# Refining a minibinder against cyanate hydratase

Cyanate hydratase is a bacterial enzyme that breaks down cyanate. The binding site consists mostly of loops and short strands.

Target sequence: MQKDQMTSRILAAKKAKSLSWATIAHAAGLSEVYTTSACLGENALPREAADHVATALELGPEIATALTEYANKGEAAPTITKEPLQYRFQEVIYVYGSTLKALIEEKFGPGIMSAIDFTMDVEKVPDPKGDRVKITMNGKFLGYKTW

Starting design, a 94-residue minibinder: GGELRAINLDDANEVLRLIHYYARKYSYIFVFAHRPGDLVTITLVGKLKNGEISRSVKFRLREDDASDRELVEEILNELLEKLRELVEEVERDQ

Folding the sequences together gives this model.
Amino acid sequence: MQKDQMTSRILAAKKAKSLSWATIAHAAGLSEVYTTSACLGENALPREAADHVATALELGPEIATALTEYANKGEAAPTITKEPLQYRFQEVIYVYGSTLKALIEEKFGPGIMSAIDFTMDVEKVPDPKGDRVKITMNGKFLGYKTW
Amino acid sequence: GGELRAINLDDANEVLRLIHYYARKYSYIFVFAHRPGDLVTITLVGKLKNGEISRSVKFRLREDDASDRELVEEILNELLEKLRELVEEVERDQ
């Protein structure tokens, strides 16, 4: 089963059952970000977690199998999406990318933050003047000059 | 695959650090990494006049501390060969 077909069936089941991503992730026993990413076709789950997700969605073993398969990025390159919430994050990097680089390099030296030794969390922070979105990123620094 | 090469997280970070280091001098080459569970995909993207091309290398993560320098070197050499291929293709497109 192709990843886009998998995702379509997962989204339909999620909608039909009014399940949250948090509930599906709890069933998987994995982080909300990782589980959601896998369901959207961008990651692969371990077999046990994939089985739990399929069961929670009342979907068949073909969905669980598809969830375990490697995500195929193929030859796709990053593109700017027109969806406003998504491009707001591209805007953050556009406006603040050089600031992040300057601050990180002052604290750590030249290098890159690991995309694989990396975690991310999304939280709702209640506020009397309106709820806030809090995103926390934590990644290992990979210095260029460790030789 | 169940037959993919497997290295621990520290070794994988070393591979990623080195490919970023070697690719950084090419303004038209980008390095992306994606980690679905225990699978790592490192993708090199070359920007062309009208579009892009890419090459990828995949390996699995082990949860132990056992280093395997030979596998790290093998994976890194595969990435460096793909980097060279991309550079040649992009520069030919220029």
């Amino acid at each position: 089963m192709q990843k886009d077909q998998m995702t379509s069936r997962i989204l339909a089941a999620k909608k039909a059952k009014s399940l949250s991503w948090a509930t599906i992730a709890h069933a998987a026993g994995l982080s909300e970000v990782y589980t959601t990413s896998a369901c959207l076709g961008e990651n692969a789950l371990p077999r046990e977690a994939a089985d739990h997700v399929a069961t929670a969605l009342e979907l068949g073993p073909e969905i669980a199998t598809a969830l375990t398969e490697y995500a195929n990025k193929g030859e796709a390159a990053p593109t700017i999406t027109k969806e406003p919430l998504q491009y707001r994050f591209q805007e953050v990097i556009y406006v603040y990318g050089s600031t992040l680089k300057a601050l990180i390099e002052e604290k750590f030296g030249p290098g890159i933050m690991s995309a694989i030794d990396f975690t991310m969390d999304v939280e709702k922070v209640p506020d009397p003047k309106g709820d806030r979105v809090k995103i926390t990123m934590n990644g290992k620094f990979l210095g260029y000059k460790t030789w | 695959g169940g037959e993919l090469r497997a290295i621990n997280l520290d070794d994988a970070n070393e591979v990623l650090r080195l490919i970023h280091y070697y690719a950084r001098k090419y303004s038209y080459i980008f390095v992306f990494a994606h980690r679905p569970g225990d699978l790592v995909t490192i993708t090199l993207v070359g920007k062309l006049k009208n579009g892009e091309i890419s090459r990828s290398v995949k390996f699995r993560l082990r949860e132990d501390d056992a280093s395997d320098r030979e596998l790290v070197e093998e994976i890194l050499n595969e990435l460096l060969e793909k980097l060279r291929e991309l550079v040649e293709e992009v520069e030919r497109d220029q």

The binder's first helix lies against target residues 112–117 and 140–147, while its three strands and their loops mainly face target residues 34–46 and 70–78. Every structure and binding outcome here is computed, and none is measured. Each design is built from, and compared with, the best so far, called the working design. Substitutions always refer to the binder.

## The helix and its neighbouring strands

The first design combines R17I, L18R, L39E and V45R, and predicted binding is stronger. Helix residue R17 lay against target L142, G143 and W147. Isoleucine gives up a hydrogen bond to the G143 backbone but adds I112 and Y144, suggesting that this patch suits a hydrophobic side chain. Binder R18 newly reaches target W147, while on the second strand E39 and R45 only graze the target. All four substitutions enter the working design.

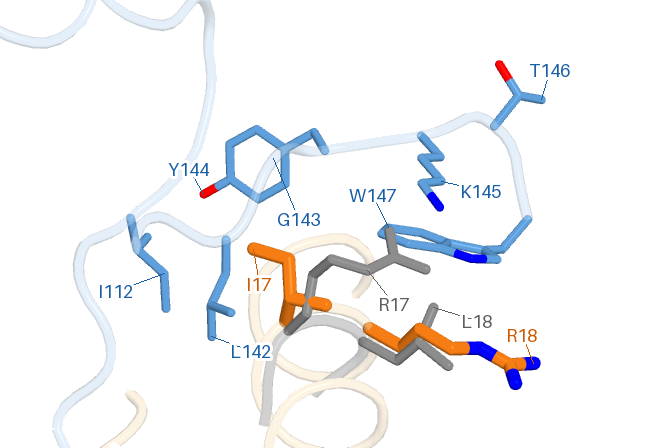
R17I and L18R beside target I112 and L142–W147, with old side chains in gray, new ones in orange and target residues in blue. Throughout, dashed lines are the polar contacts of just the one model drawn; a bond that most other predictions lack is treated as absent in the text.

L9N with R18M scores far below the working design. Binder L9 rested on target D117, and R18 on W147. The variant cannot be placed reliably on the target, so its contacts offer no explanation.

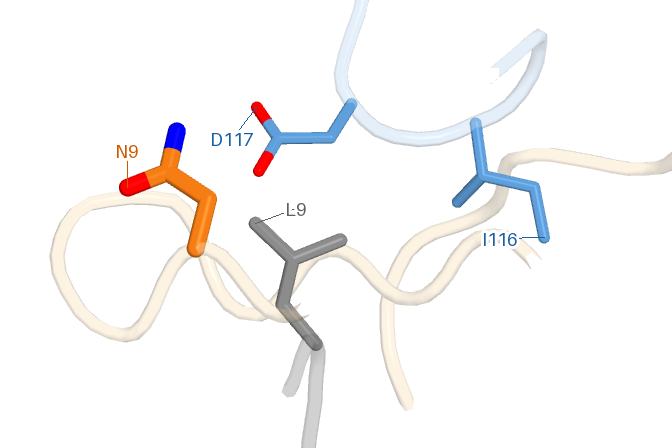
L9N near target I116 and D117, with the variant laid onto the earlier design's pose.

Together, A12L, N13V, E39M and K58N are predicted to be very damaging, leaving the binding mode uncertain. Of the replaced residues, only N13 was well engaged, hydrogen bonding to target S114 and D117. Valine's side chain cannot make those bonds, a plausible cause.

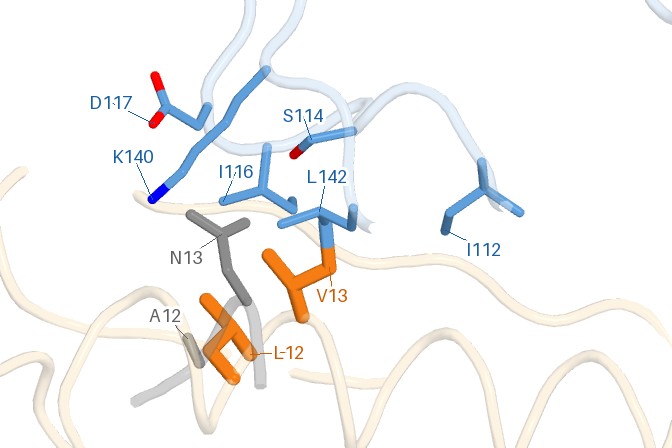
N13V and A12L near target S114, I116, D117 and L142.

With L16W and H34E, predicted binding is weaker and no dependable pose emerges. Helix residue L16 sat against target I112 and I116, and strand residue H34 against K73. Tryptophan may be too bulky, although the new acid could also be responsible.

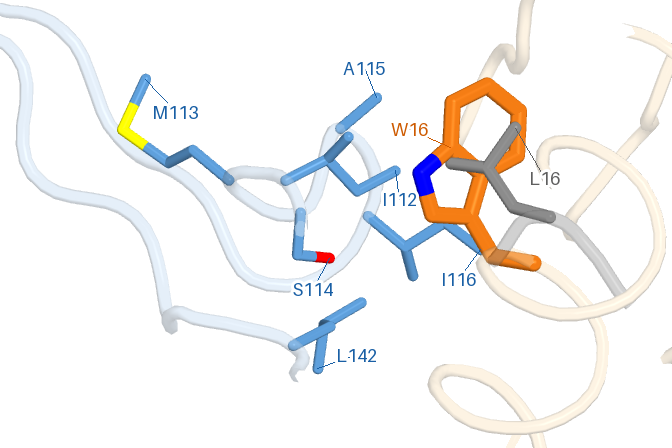
L16W beside target I112–I116 and L142.

The design carrying R18Q, R24G, E39L and V40A scores far lower. Binder R18, R24 and V40 covered target W147, Y144 and I116 respectively. Shortening them may strip away useful packing, but the model is too uncertain to show it.

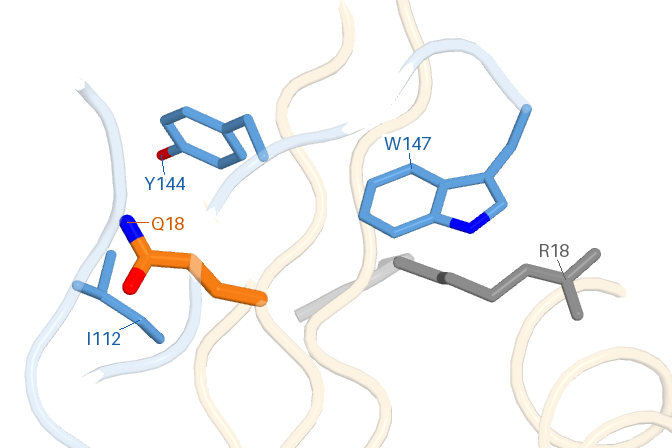
R18Q near target Y144 and W147, with the variant laid onto the earlier design's pose.

For L16W, Y21M, R24I and S56H, predicted binding is much weaker, again without a trustworthy pose. Besides enlarging position 16, this set replaces the binder tyrosine that met target Y144 and W147, and alters the residues touching Y144 and E75. Any of these changes could matter.

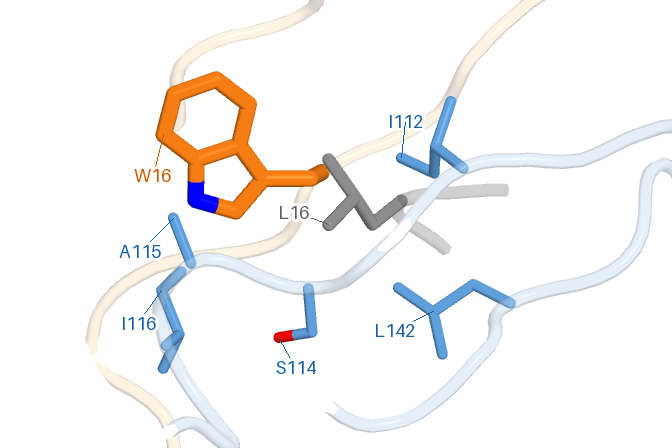
L16W near target I112, I116 and L142.

## The sheet, its loops and the helix alongside

G37Y with E52Y is predicted to be advantageous. Loop residue G37 offered only a backbone hydrogen bond to target Y34, whereas the tyrosine packs against Y34 and P46. On the third strand, Y52 rests on target A77, which the glutamate only brushed. Both rings plausibly bury more nonpolar surface, and both join the working design.

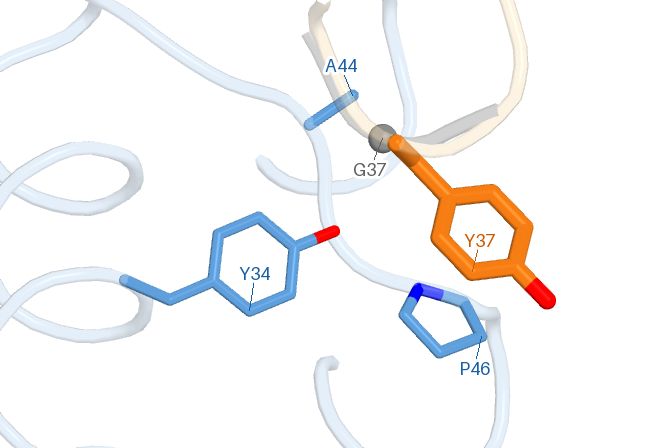
G37Y beside target Y34, A44 and P46.

I17R and R45V restore two starting residues, and the design scores below the working design. Binder R17 regains its bond to the target G143 backbone, but loses I112 and Y144 and brings positive charge near K145. Binder R45 had come to hydrogen bond with the backbone of target G74 and A76, which valine cannot do. The result supports I17 and R45 as a pair, without separating their effects.

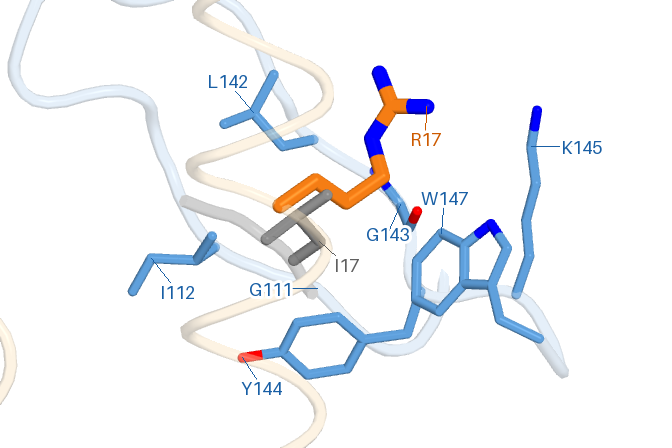
I17R among target I112, L142, Y144, K145 and W147.

Predicted binding is much weaker with R24E, Y37S, T43S and R45K. Binder E24 hardly reaches target Y144, S37 keeps P46 but loses Y34, and S43 has no stable contact. K45 bonds to target G74 but not A76, and binder R35 loses its bond to the I116 backbone. These scattered losses probably add up.

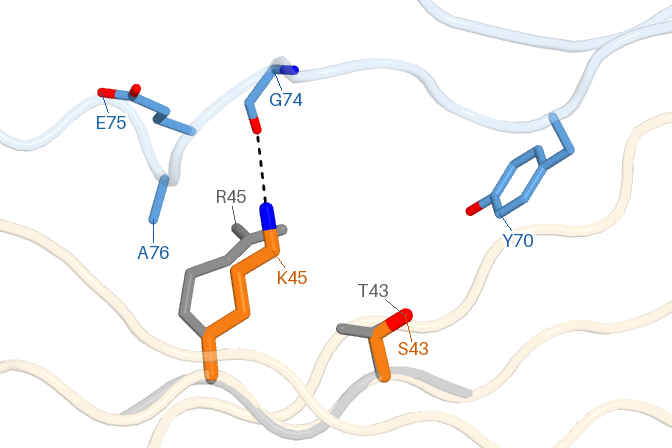
R45K and T43S near target G74, E75 and A76, with the old binder laid onto the new pose.

P36S with K58Y scores far above the working design. At the end of the first strand, P36 simply rested on target A44. Serine hydrogen bonds to the backbone of A44 and A71 and packs against Y70 and A71. On the third strand, K58 had no stable partner, while Y58 hydrogen bonds to target N72 and E75. Binder Y37 also gains contacts with target N43 and Y70. Hydroxyl groups seem to suit these polar loops, and both substitutions are carried forward.

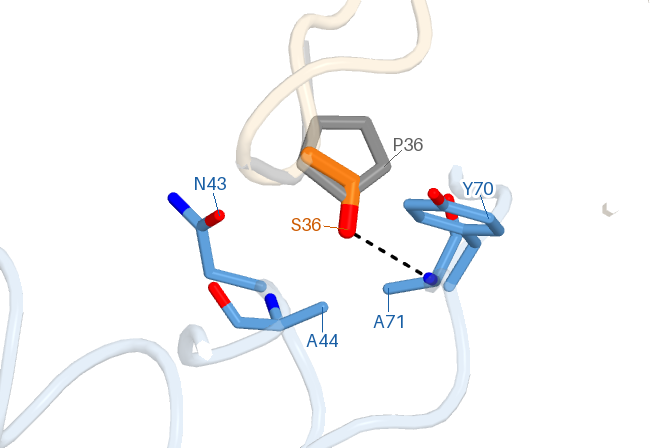
P36S among target N43, A44, Y70 and A71.

Y21W and S54T are predicted to be tolerated, with no clear gain, so the working design stays. The tryptophan meets target Y144 and W147 just as the tyrosine did, and strand position 54 remains at the fringe, near target E75.

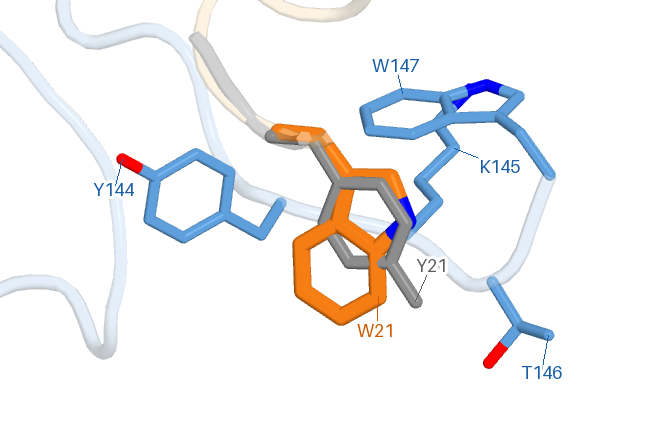
Y21W beside target Y144–W147.

The combination of N13K, I17R, R35N and S54T is predicted to be very damaging and yields no reliable complex. It replaces the binder residues that bonded to target S114 and D117, covered the patch around L142, and reached the I116 backbone. Disturbing all these at once may be too much.

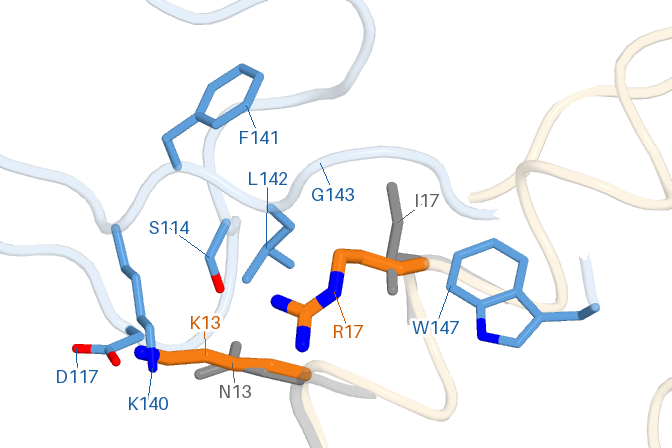
I17R and N13K near target S114, D117, L142 and W147, with the variant laid onto the earlier design's pose.

With Y21T, E39R, R45L and Y58L, the design scores far lower. Binder T21 loses target Y144, L45 loses the backbone bonds to G74 and A76, and L58 trades bonds to N72 and E75 for packing on Y70. Binder R39 gains a bond to the target T68 backbone, apparently too little to compensate.

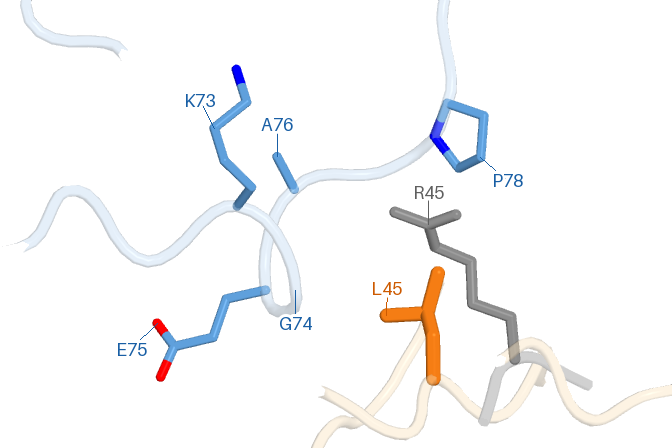
R45L beside target K73–A76 and P78.

## The helix's amino-terminal turns and the second strand

L9I with Y21W leaves predicted binding about the same and is not adopted. Binder I9 keeps target D117 and adds I116, while W21 preserves the aromatic packing. Binder Y58 loses its bond to target E75 at no evident net cost.

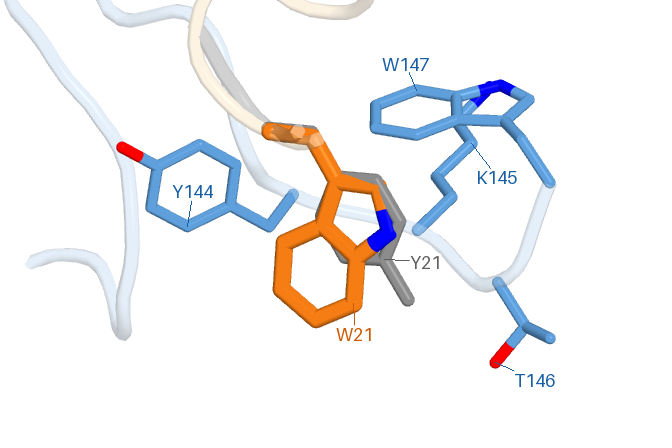
Y21W near target Y144 and W147.

L9I paired with A66E also scores level with the working design, which is retained. Isoleucine again touches target I116 and D117, and binder loop position 66 makes no stable contact either way. Binder S36 loses some packing and Y58 its bond to target E75, so small gains and losses may cancel.

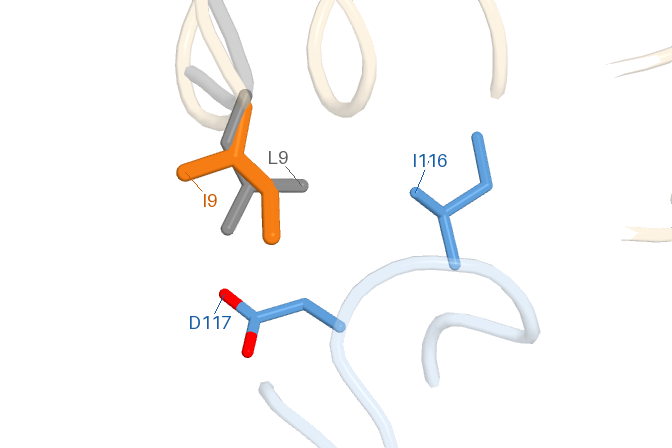
L9I beside target I116 and D117.

N13F and T41I are predicted to be very damaging. The phenylalanine contacts target I116, D117, K140 and L142, but the bonds to S114 and D117 vanish, as does the salt bridge from binder D10 to target K140. Strand position 41 shifts from target N72 to E75. Broader packing seems a poor exchange for matched polar partners.

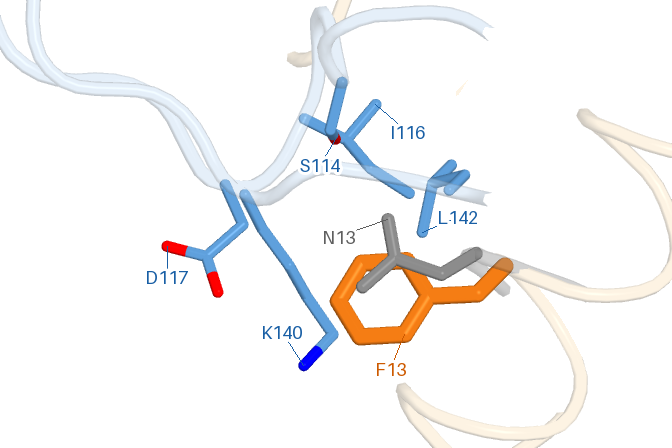
N13F among target S114, I116, D117, K140 and L142.

Predicted binding is much weaker for N13L, V40K, T41D and Y58H. Leucine likewise replaces the bonds to target S114 and D117 with packing, and binder H58 loses those to N72 and E75. Binder K40 puts a charge beside hydrophobic target I116. New bonds from binder D41 to target Y70 do not appear to offset these changes.

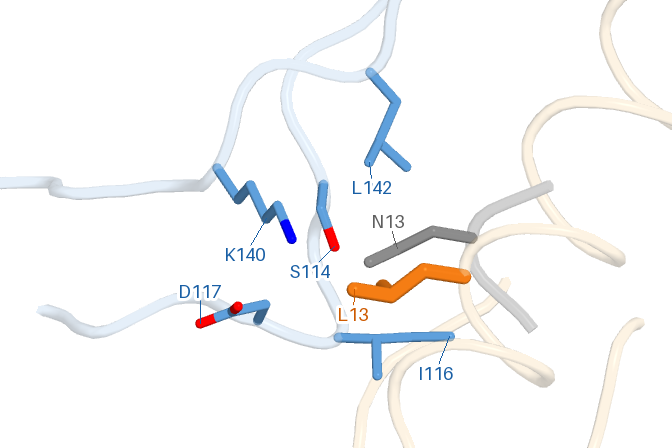
N13L near target S114, I116, D117 and L142.

D38E with R45K scores far below the working design, although both keep their charge. The longer glutamate loses this loop position's hydrogen bond to target Y70, and neighbouring binder S36 and Y37 lose bonds to A71 and N43. K45 still bonds to target G74 and A76 but no longer packs on P78. Exact length and shape probably matter here.

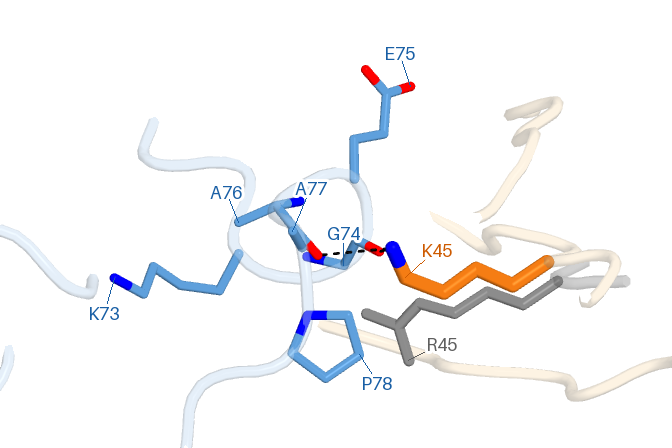
R45K beside target G74, A76 and P78.

## The complete interface

The best design carries R17I, L18R, P36S, G37Y, L39E, V45R, E52Y and K58Y. It scores far above the starting design, and its interface is modelled with confidence.

Final sequence: GGELRAINLDDANEVLIRIHYYARKYSYIFVFAHRSYDEVTITLRGKLKNGYISRSVYFRLREDDASDRELVEEILNELLEKLRELVEEVERDQ

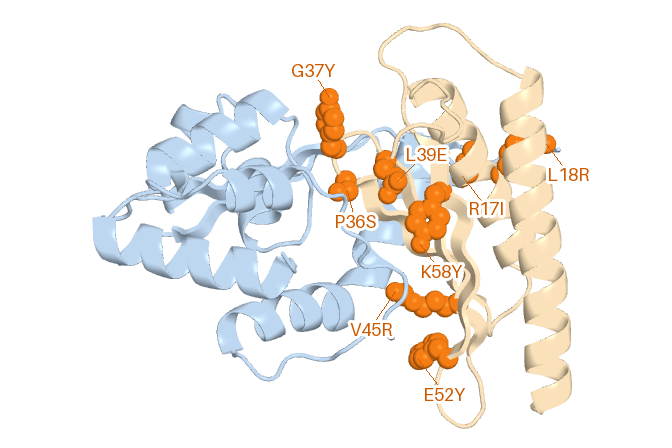
The whole final complex, with the target pale blue, the binder pale orange and side chains that differ from the start as orange spheres.

## What the target wants from a binder

Substitutions always came in groups, so preferences at single positions are inferences. On the binder helix, the predictions favor hydrophobic I17 against target I112 and L142–Y144, and an aromatic residue at 21, tyrosine or tryptophan, against Y144 and W147, with R18 and R24 alongside. They also favor N13 as a polar partner for target S114 and D117, next to the salt bridge from binder D10 to target K140. Binder position 9 accepts leucine or isoleucine.

On the binder's sheet and loops, the predictions favor side chains that hydrogen bond to the target's loops: S36 to the backbone of A44 and A71, D38 to Y70, R45 to the backbone of G74 and A76, and Y58 to N72 and E75. Binder Y37 and Y52 add ring packing on target P46 and P78, while binder R35 and V40 cover target I116.

The predictions argue against replacing binder N13 or R45, placing tryptophan at 16, or returning arginine to 17, since every design that does so scores lower. Trading hydrogen bonds at 13 or 58 for packing is disfavored, and even swaps that preserve charge, as at 38 and 45, call for caution.